One leucine, in a loop of the flavin prenyltransferase UbiX from Saccharolobus solfataricus, offered a binder two kinds of grip: a hydrophobic side chain to cover and a backbone to pair with.

The UbiX target: MVKEAGTKNRREKTKRIIIGISGASGTIYGIRTVQFLNELGYEIHIIISKSAEKVAQKELGINLINELKKYSSYIYNQSQIEASPSSSSFSITSKGMIIIPCSIKTLAEIANGIGSNLLSRTALNFIRTNKRLVLVIRETPLGAIELENALKLARLGVYIMPASPAFYILPKNIDDMINFIVGKALDLLGIKHDIYKRWKG

The starting 91-residue minibinder: DDEVEVLADGVQRRRVLGQDVLVFRFTEEDDPDNSDVDVIALDPDDPDGETQIPMTLRLPKANFEAELRRLLRLYVELFRAQRALHRRRRR

Predicted starting complex, target first:
């Protein structure tokens, strides 16, 4: 696991992105994010929950791991708490992390410093090392507890993004909605893309 | 801070901590105790919605107005924290 390849490999670590897929509705958002990052040439590390596997089977009729293997060889179950993403050196050498979709359970764990699985522990490392973390919240409706958790993390520099279309952009089909959500999450990580039309103003 | 403009049945514009927020109220079909609202803060300096965080919030029907005011204050604080992150990124 130790990378001792000298100084020229350190620039290559800025191409690593960690994607978390938790057990909220909308696993297609996570899959589409991985697909697009693969097209852009990023080294993608994917942490999934057992709940996400069940949701993908229910929503899409697919085996989530088999689908993701098309785009990355670095796939971890959240129970693998000592896998390489769990170290702080991993977050330091990565461009950022997106959890998409992010369940309210995962939101609460991160907001309360609970790193009891690989996904939440990795996310906490990004906060501690001041690296970008994006949480794309898919679950609705939300209450005061979820807003307070989200606010706490936002004040710590975490990007909170609901997986809802913006009021002024009405999707004409499902793909437009997915591309808008994925593209907005990539914007928050500072990744250049043209998935959706931007106002040049 | 307590200005409410009714735009249509179930659609309001509210001023919350100095921020304009659109509020859309929906009737839950089978929930006698709760209502849902969609909320979105308006930012005329962000026409592409890059900092928008539209949300659906659930509130009890009992004391609905008081609970709505409490949630909208939290929502506006969240919106402002997100906008501040965007400003730092634009440096």
């Amino acid at each position: 696991m130790v990378k001792e390849a000298g100084t020229k490999n350190r620039r290559e670590k800025t191409k690593r992105i960690i994607i978390g897929i938790s057990g909220a509705s909308g696993t297609i958002y996570g899959i589409r994010t991985v697909q697009f990052l693969n097209e852009l040439g990023y080294e993608i590390h994917i942490i999934i929950s057992k709940s996400a596997e069940k949701v993908a089977q229910k929503e899409l009729g697919i085996n989530l791991i088999n689908e993701l293997k098309k785009y990355s060889s670095y796939i971890y179950n959240q129970s693998q708490i000592e896998a390489s993403p769990s170290s702080s050196s991993f977050s330091i050498t990565s461009k950022g992390m997106i959890i998409i979709p992010c369940s309210i359970k995962t939101l609460a764990e991160i907001a309360n410093g609970i790193g009891s699985n690989l996904l939440s522990r990795t996310a906490l490392n990004f906060i501690r090392t001041n690296k970008r973390l994006v949480l794309v919240i898919r679950e609705t409706p939300l209450g005061a507890i979820e807003l307070e958790n989200a606010l706490k993390l936002a004040r710590l520099g975490v990007y909170i993004m609901p997986a809802s279309p913006a009021f002024y952009i009405l999707p004409k089909n499902i793909d437009d909605m997915i591309n808008f959500i994925v593209g907005k999450a990539l914007d928050l990580l500072g990744i250049k893309h043209d998935i959706y039309k931007r106002w040049k103003g | 801070d307590d200005e409410v403009e009714v735009l249509a049945d179930g659609v309001q514009r509210r001023r919350v901590l100095g921020q304009d927020v659109l509020v859309f109220r929906f009737t839950e079909e089978d929930d006698p105790d709760n209502s849902d609202v969609d909320v979105i803060a308006l930012d005329p300096d962000d026409p592409d919605g890059e900092t928008q965080i539209p949300m659906t919030l659930r509130l009890p029907k009992a004391n609905f107005e008081a609970e709505l005011r409490r949630l909208l204050r939290l929502y506006v604080e969240l919106f402002r924290a997100q906008r501040a992150l965007h400003r730092r990124r634009r440096r």

Every verdict on binding here came from a computed assessment of a modelled structure, and neither was measured.

That leucine, target Leu142, formed backbone hydrogen bonds with binder strand residues Thr56 and Arg58. Alongside, the binder's helix lay across the target from Ala144 to Ile160. Below, residues numbered above 100 belong to the target and the rest to the binder. Each trial modified the template, meaning the best design so far.

## Trial 1: Positions 47 and 48

P47M/D48V altered a binder loop where Pro47 had no steady partner and Asp48 grazed Trp199. The pair was predicted to be neutral, and the template stayed. Neither new side chain settled against the target, so the added hydrophobic surface probably had little to cover.

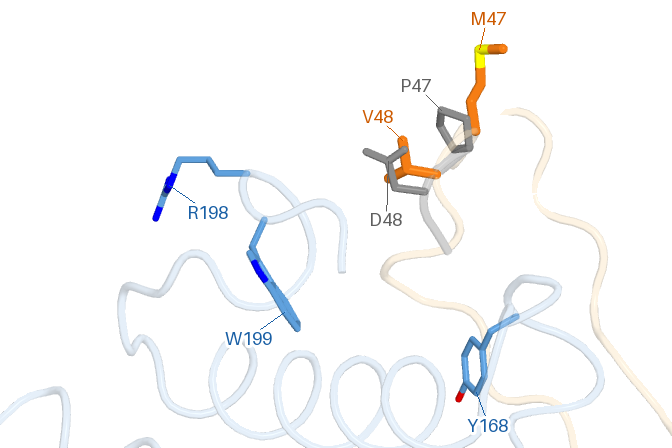
P47M/D48V near target Tyr168, Arg198 and Trp199, with old side chains gray, new ones orange and target residues blue. Throughout, dashed lines are the polar contacts of just the one model drawn; the text follows the consensus of the predictions, so the two can differ.

## Trial 2: Loop and helix

In E50F/I53D/L71V/L74R, the original Glu50 brushed Lys184 and Ile53 rested on Pro162. Both leucines covered Ala144 and Leu147, with Leu74 also reaching Glu148. Predicted affinity decreased sharply. The binder could not be placed reliably, leaving its new contacts unknown. Putting charges at two hydrophobic contacts was a plausible cause, though no change was isolated.

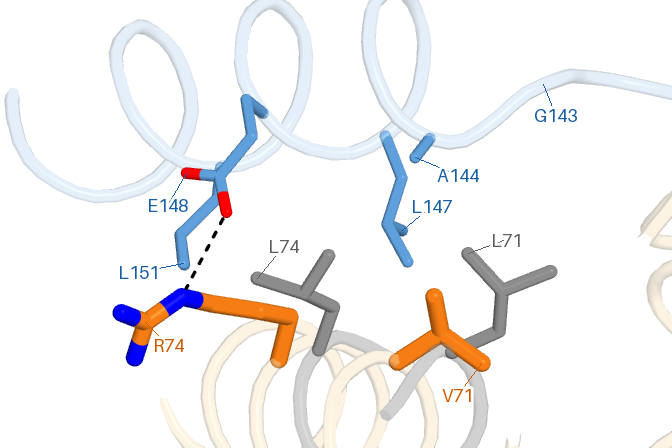
L71V/L74R beside target Ala144, Leu147 and Glu148.

## Trial 3: Three acids and an isoleucine

P47E/Q52D/L74I/Q82D replaced the unengaged Pro47, Gln52 at the edge of Tyr168, and Leu74 on the target helix. It also removed Gln82, which hydrogen-bonded to the backbone of Val158 and Ile160. The predicted effect was negative. Ile74 kept Leu147 and Glu148 but lost Ala144, while Asp82 hardly reached Ile160. Aspartate is shorter than glutamine and lacks its amide donor, so the missing hydrogen bonds may have contributed.

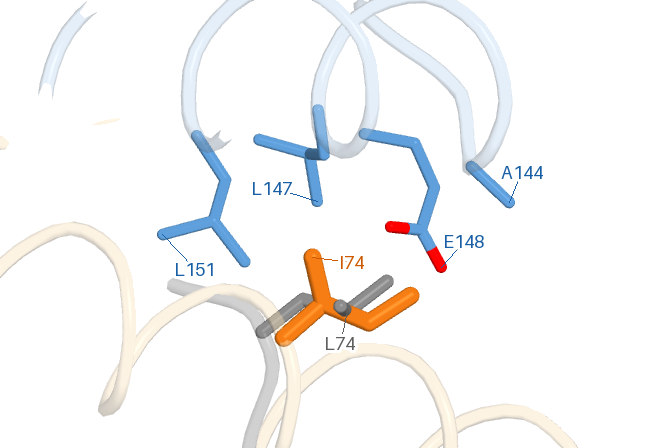
L74I with target Ala144, Leu147, Glu148 and Leu151.

## Trial 4: Positions 47, 52, 71 and 75

P47E/Q52F/L71N/Y75F changed Pro47 and Gln52 again, along with Leu71, seated on Ala144 and Leu147, and Tyr75, which skimmed Leu147. The set was predicted to be deleterious. Phe52 nevertheless gained contact with Ala166 and Tyr168, and Asn71 hydrogen-bonded to the Ala144 backbone. That bond may not have repaid the cost of stripping water from an amide on a hydrophobic patch.

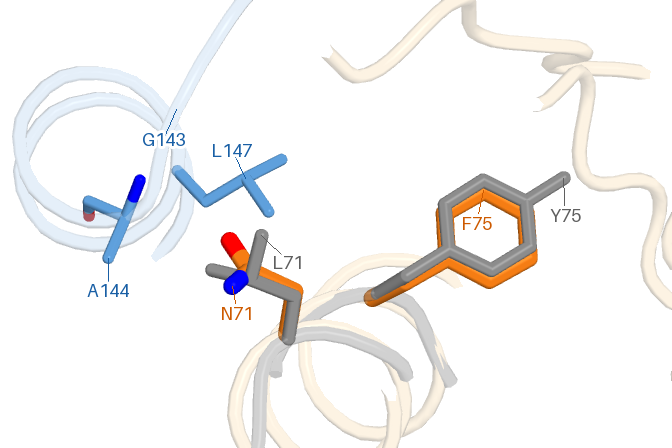
L71N/Y75F next to target Gly143, Ala144 and Leu147.

## Trial 5: Strand and helix

Before R58F/L78V, Arg58 lay against Pro141, and Leu78 touched Ala150, Leu151 and Ile160. Predicted affinity decreased. Phe58 preserved both the Pro141 contact and the backbone bond to Leu142, whereas Val78 fell short of Ile160. Binder Met55 and Leu57 also left Leu142, suggesting that looser packing was responsible.

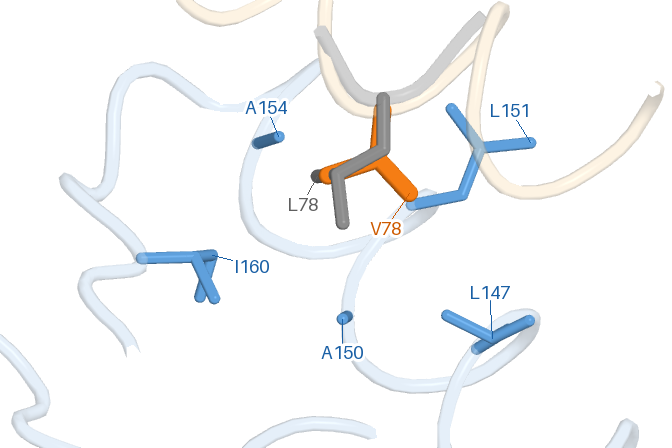
L78V among target Ala150, Leu151 and Ile160.

## Trial 6: Adding and removing an aromatic

I53W/Y75L enlarged the residue on Pro162 and replaced the tyrosine that skimmed Leu147. Predicted affinity was essentially unchanged, so neither change was kept. Trp53 spread across Ile160, Met161 and Pro162, but binder Asp36 lost Pro141 and Leu57 lost Leu142. Gains and losses may have cancelled.

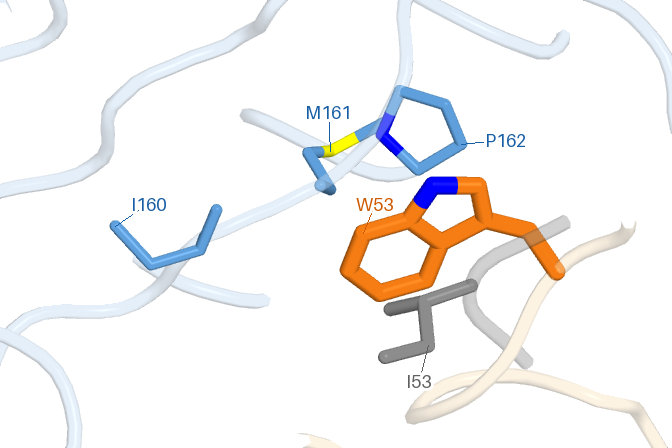
I53W against target Ile160, Met161 and Pro162.

## Trial 7: Three strand positions and Leu74

F24I/T56M/R58V/L74K involved Phe24 on Phe167, both strand residues paired with Leu142, and Leu74 on the target helix. The predicted effect was strongly negative. The backbone pairing survived, but Ile24 lost Phe167. Lys74 formed a salt bridge with Glu148 while giving up Ala144, and binder Met55 and Leu57 came away from Leu147. Together with trial 2, this suggested that a positive charge at 74 was a poor exchange for hydrophobic coverage.

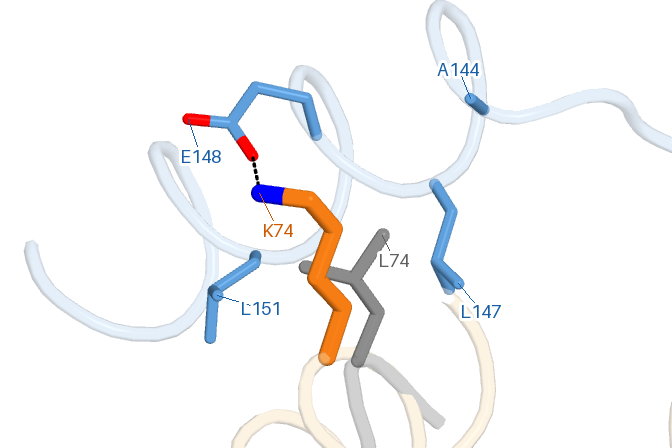
L74K facing target Ala144, Leu147 and Glu148.

## Trial 8: Positions 48 and 51

D48G/T51N replaced Asp48, on the fringe of Trp199, and Thr51, which had no lasting contact. Predicted affinity increased slightly, and this design became the template. The Gly48 backbone hydrogen-bonded to Tyr168, although Gly49 lost its bond to Lys184, and Asn51 found no partner. Glycine's flexibility may have let the loop fit more comfortably.

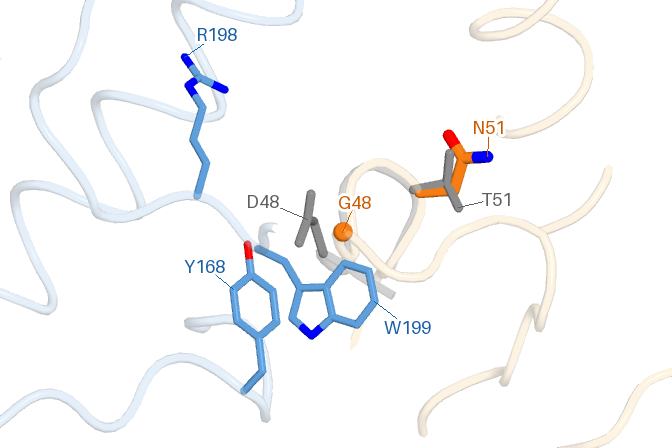
D48G/T51N near target Tyr168, Arg198 and Trp199.

## Trial 9: Positions 48, 53 and 75

G48D/I53L/Y75F restored aspartate where glycine bonded to Tyr168, and made conservative changes to Ile53 on Pro162 and Tyr75 near Leu147. This was predicted to be deleterious. Leu53 and Phe75 kept their predecessors' contacts, but Asp48 disengaged, neighbouring loop residues bonded to Tyr168 instead, and Leu78 lost Leu151. Removing the glycine was a plausible but unproven cause.

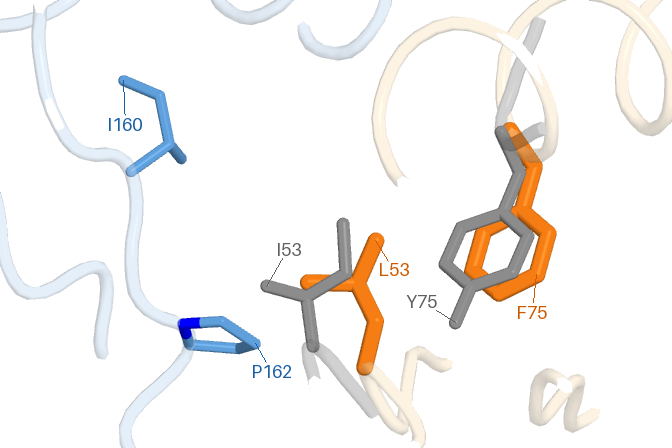
I53L/Y75F with target Ile160 and Pro162.

## Trial 10: Strand and helix end

T56H/R89Q changed Thr56, which lay on Thr140 and Pro141, and Arg89, which touched Tyr159 and the similarly charged Arg132. The predicted effect was neutral, and the template stood. His56 retained the strand contacts, while Gln89 hydrogen-bonded to the backbone of Asp187 and Leu188. Removing the like charge brought no evident gain, so the repulsion may have been mild.

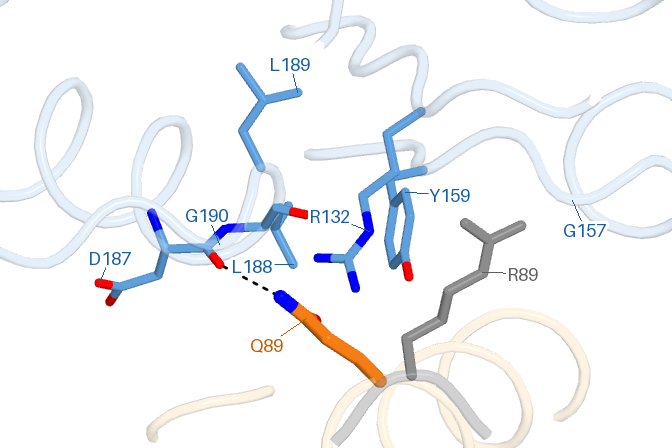
R89Q among target Arg132, Tyr159, Asp187 and Leu188.

## Trial 11: Positions 47 and 71

P47D/L71S replaced Pro47, which by now rested on Trp199, and Leu71 over Ala144 and Leu147. A large decrease in predicted affinity followed. Asp47 made no stable contact, and Ser71 scarcely reached the leucine's former partners. Both changes gave up nonpolar packing, the likely cause, and the result agreed with the earlier losses involving position 71.

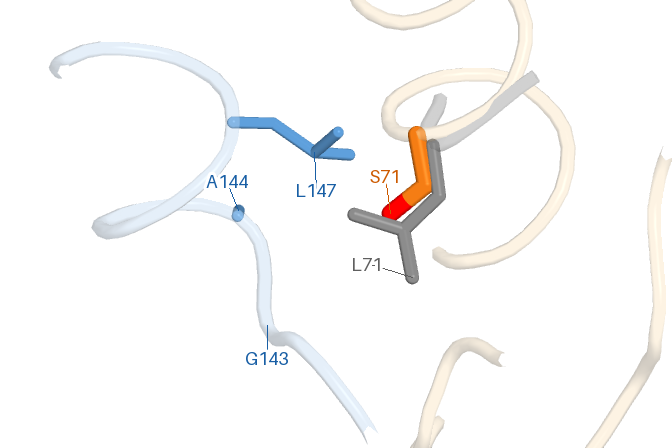
L71S beside target Gly143, Ala144 and Leu147.

## Trial 12: Two arginines and two isomers

E28R/I53L/A62R/L74I changed two loop residues without target partners, plus Ile53 on Pro162 and Leu74 on Ala144, Leu147 and Glu148. The combination was predicted to be slightly beneficial and became the template. Neither arginine engaged the target, Leu53 stayed on Pro162, and Ile74 held only Leu147 and Glu148. These contacts did not explain the gain. It did suggest that L74I and I53L had not been the main problems in trials 3 and 9.

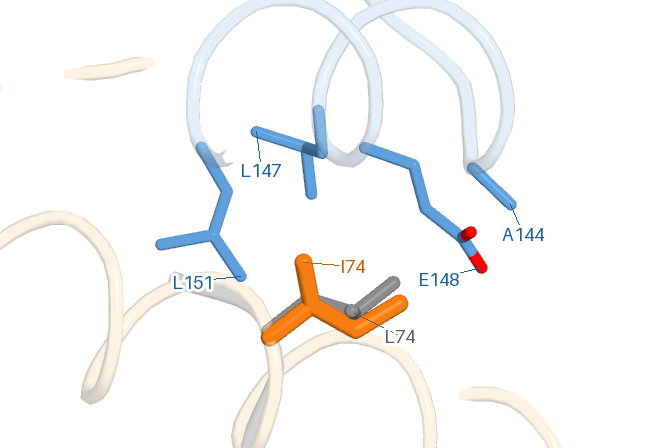
L74I alongside target Ala144, Leu147, Glu148 and Leu151.

## Trial 13: A phenylalanine and two methionines

D46F/L53M/R89M replaced the unengaged Asp46, Leu53 on Pro162, and Arg89, then touching Arg132, Leu188 and the Asp187 backbone. Predicted affinity held about level, and the changes were dropped. Phe46 only brushed Lys184 and Trp199, Met53 kept Pro162, and Met89 lay against Arg132, Asp187 and Leu188. Positions 53 and 89 again appeared tolerant.

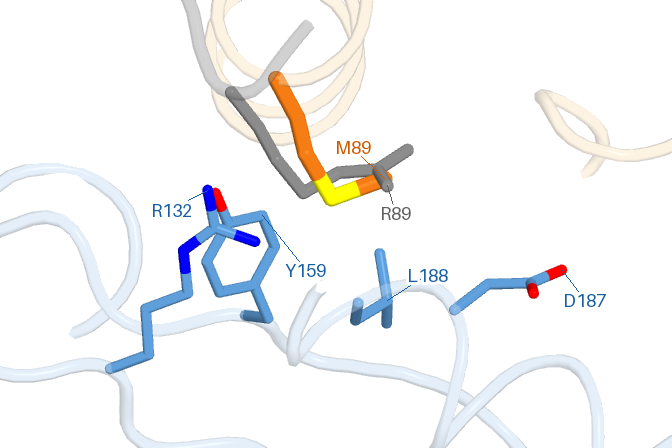
R89M with target Arg132, Tyr159, Asp187 and Leu188.

## Trial 14: Positions 24, 59 and 86

Before F24K/L59V/H86R, Phe24 only grazed Phe167, Leu59 had no steady partner, and His86 leaned on Leu188. The predicted effect was strongly positive, making this the new template. Arg86 kept Leu188, extended along Tyr159 and hydrogen-bonded to the Ile160 backbone, while Lys24 and Val59 added no contacts. Arginine's reach and hydrogen-bond donors offered a likely explanation, although the changes were never separated and packing also grew elsewhere, including Met55 on Pro162.

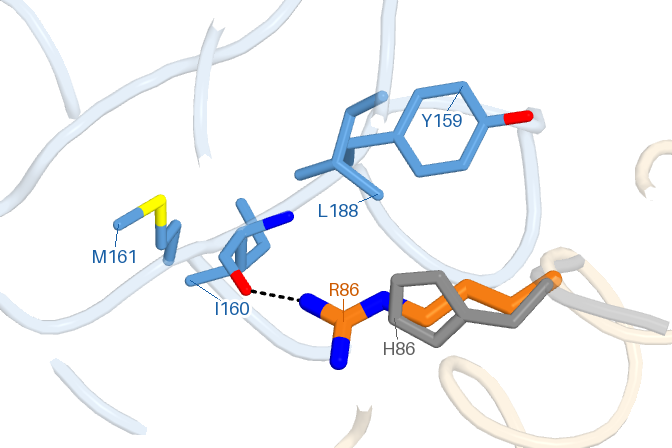
H86R next to target Tyr159, Ile160, Met161 and Leu188.

## Trial 15: Positions 36 and 90

D36I/R90A removed the charges of Asp36, which lay on Pro141, and Arg90, which had no regular contact. The pair was predicted to be neutral and was not carried forward. Ile36 still met Pro141 and Ala90 stayed free, suggesting that neither charge mattered much.

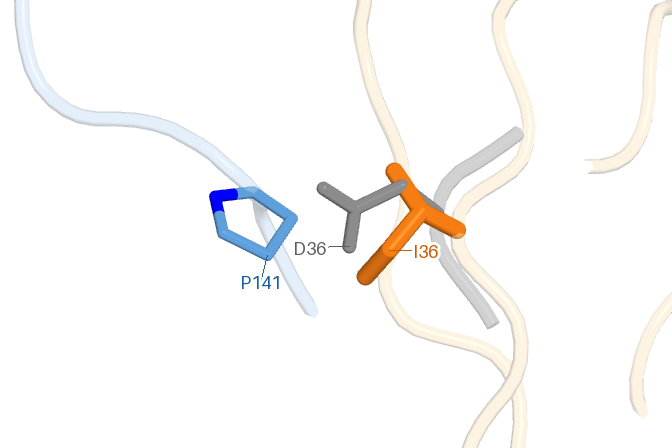
D36I beside target Pro141.

## Trial 16: Strand, loop and helix

In V39L/A41P/Q52A/A81V, the original Val39 and Gln52 lightly touched Phe167 and Tyr168 respectively, Ala41 had no partner, and Ala81 sat on Ala154. Predicted affinity hardly moved, and the template remained. Val81 additionally reached Arg155 while the other three gained nothing, so the extra packing was apparently of little value.

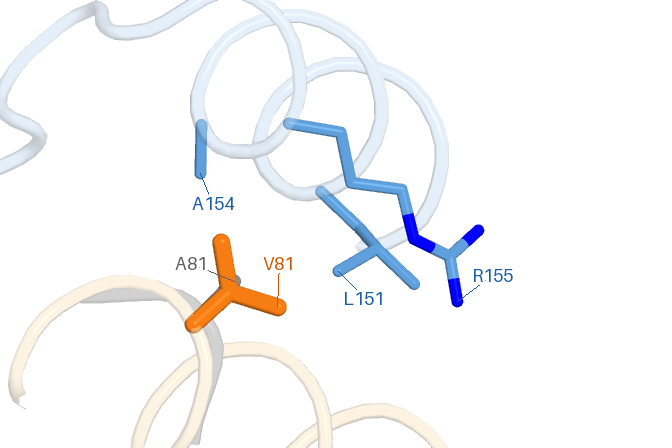
A81V facing target Leu151, Ala154 and Arg155.

## The resulting design and the target's preferences

The best design came from trial 14, with predicted affinity far above that of the start. It carried F24K/E28R/D48G/T51N/I53L/L59V/A62R/L74I/H86R.

Its sequence: DDEVEVLADGVQRRRVLGQDVLVKRFTREDDPDNSDVDVIALDPDDPGGENQLPMTLRVPKRNFEAELRRLLRIYVELFRAQRALRRRRRR

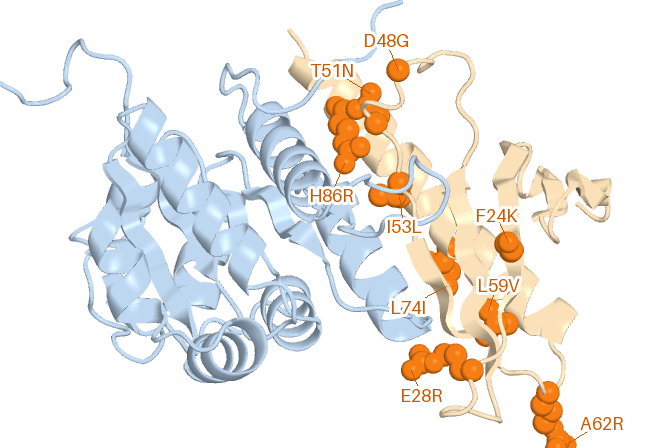
The final complex, with the target pale blue, the binder pale orange and side chains that differ from the start as orange spheres.

The predictions favored a binder helix with substantial hydrophobic side chains over target Ala144, Leu147 and Leu151: leucine at 71 and 78, and leucine or isoleucine at 74. Further along, they favored long hydrogen-bond donors, Gln82 and Arg86, that reached the target backbone around Ile160. Binder positions 56 and 58 paired with Leu142 through their backbones, an arrangement that survived several side-chain changes. A hydrophobic residue at 53 suited Pro162, and glycine appeared to suit the loop at 48.

The changes to avoid, all inferred from combinations, were smaller or polar residues at 71, charges at 53 or 74, and shorter side chains at 78 or 82. In these models, designs that gained a hydrogen bond or salt bridge by putting a polar group on the hydrophobic patch still fared worse.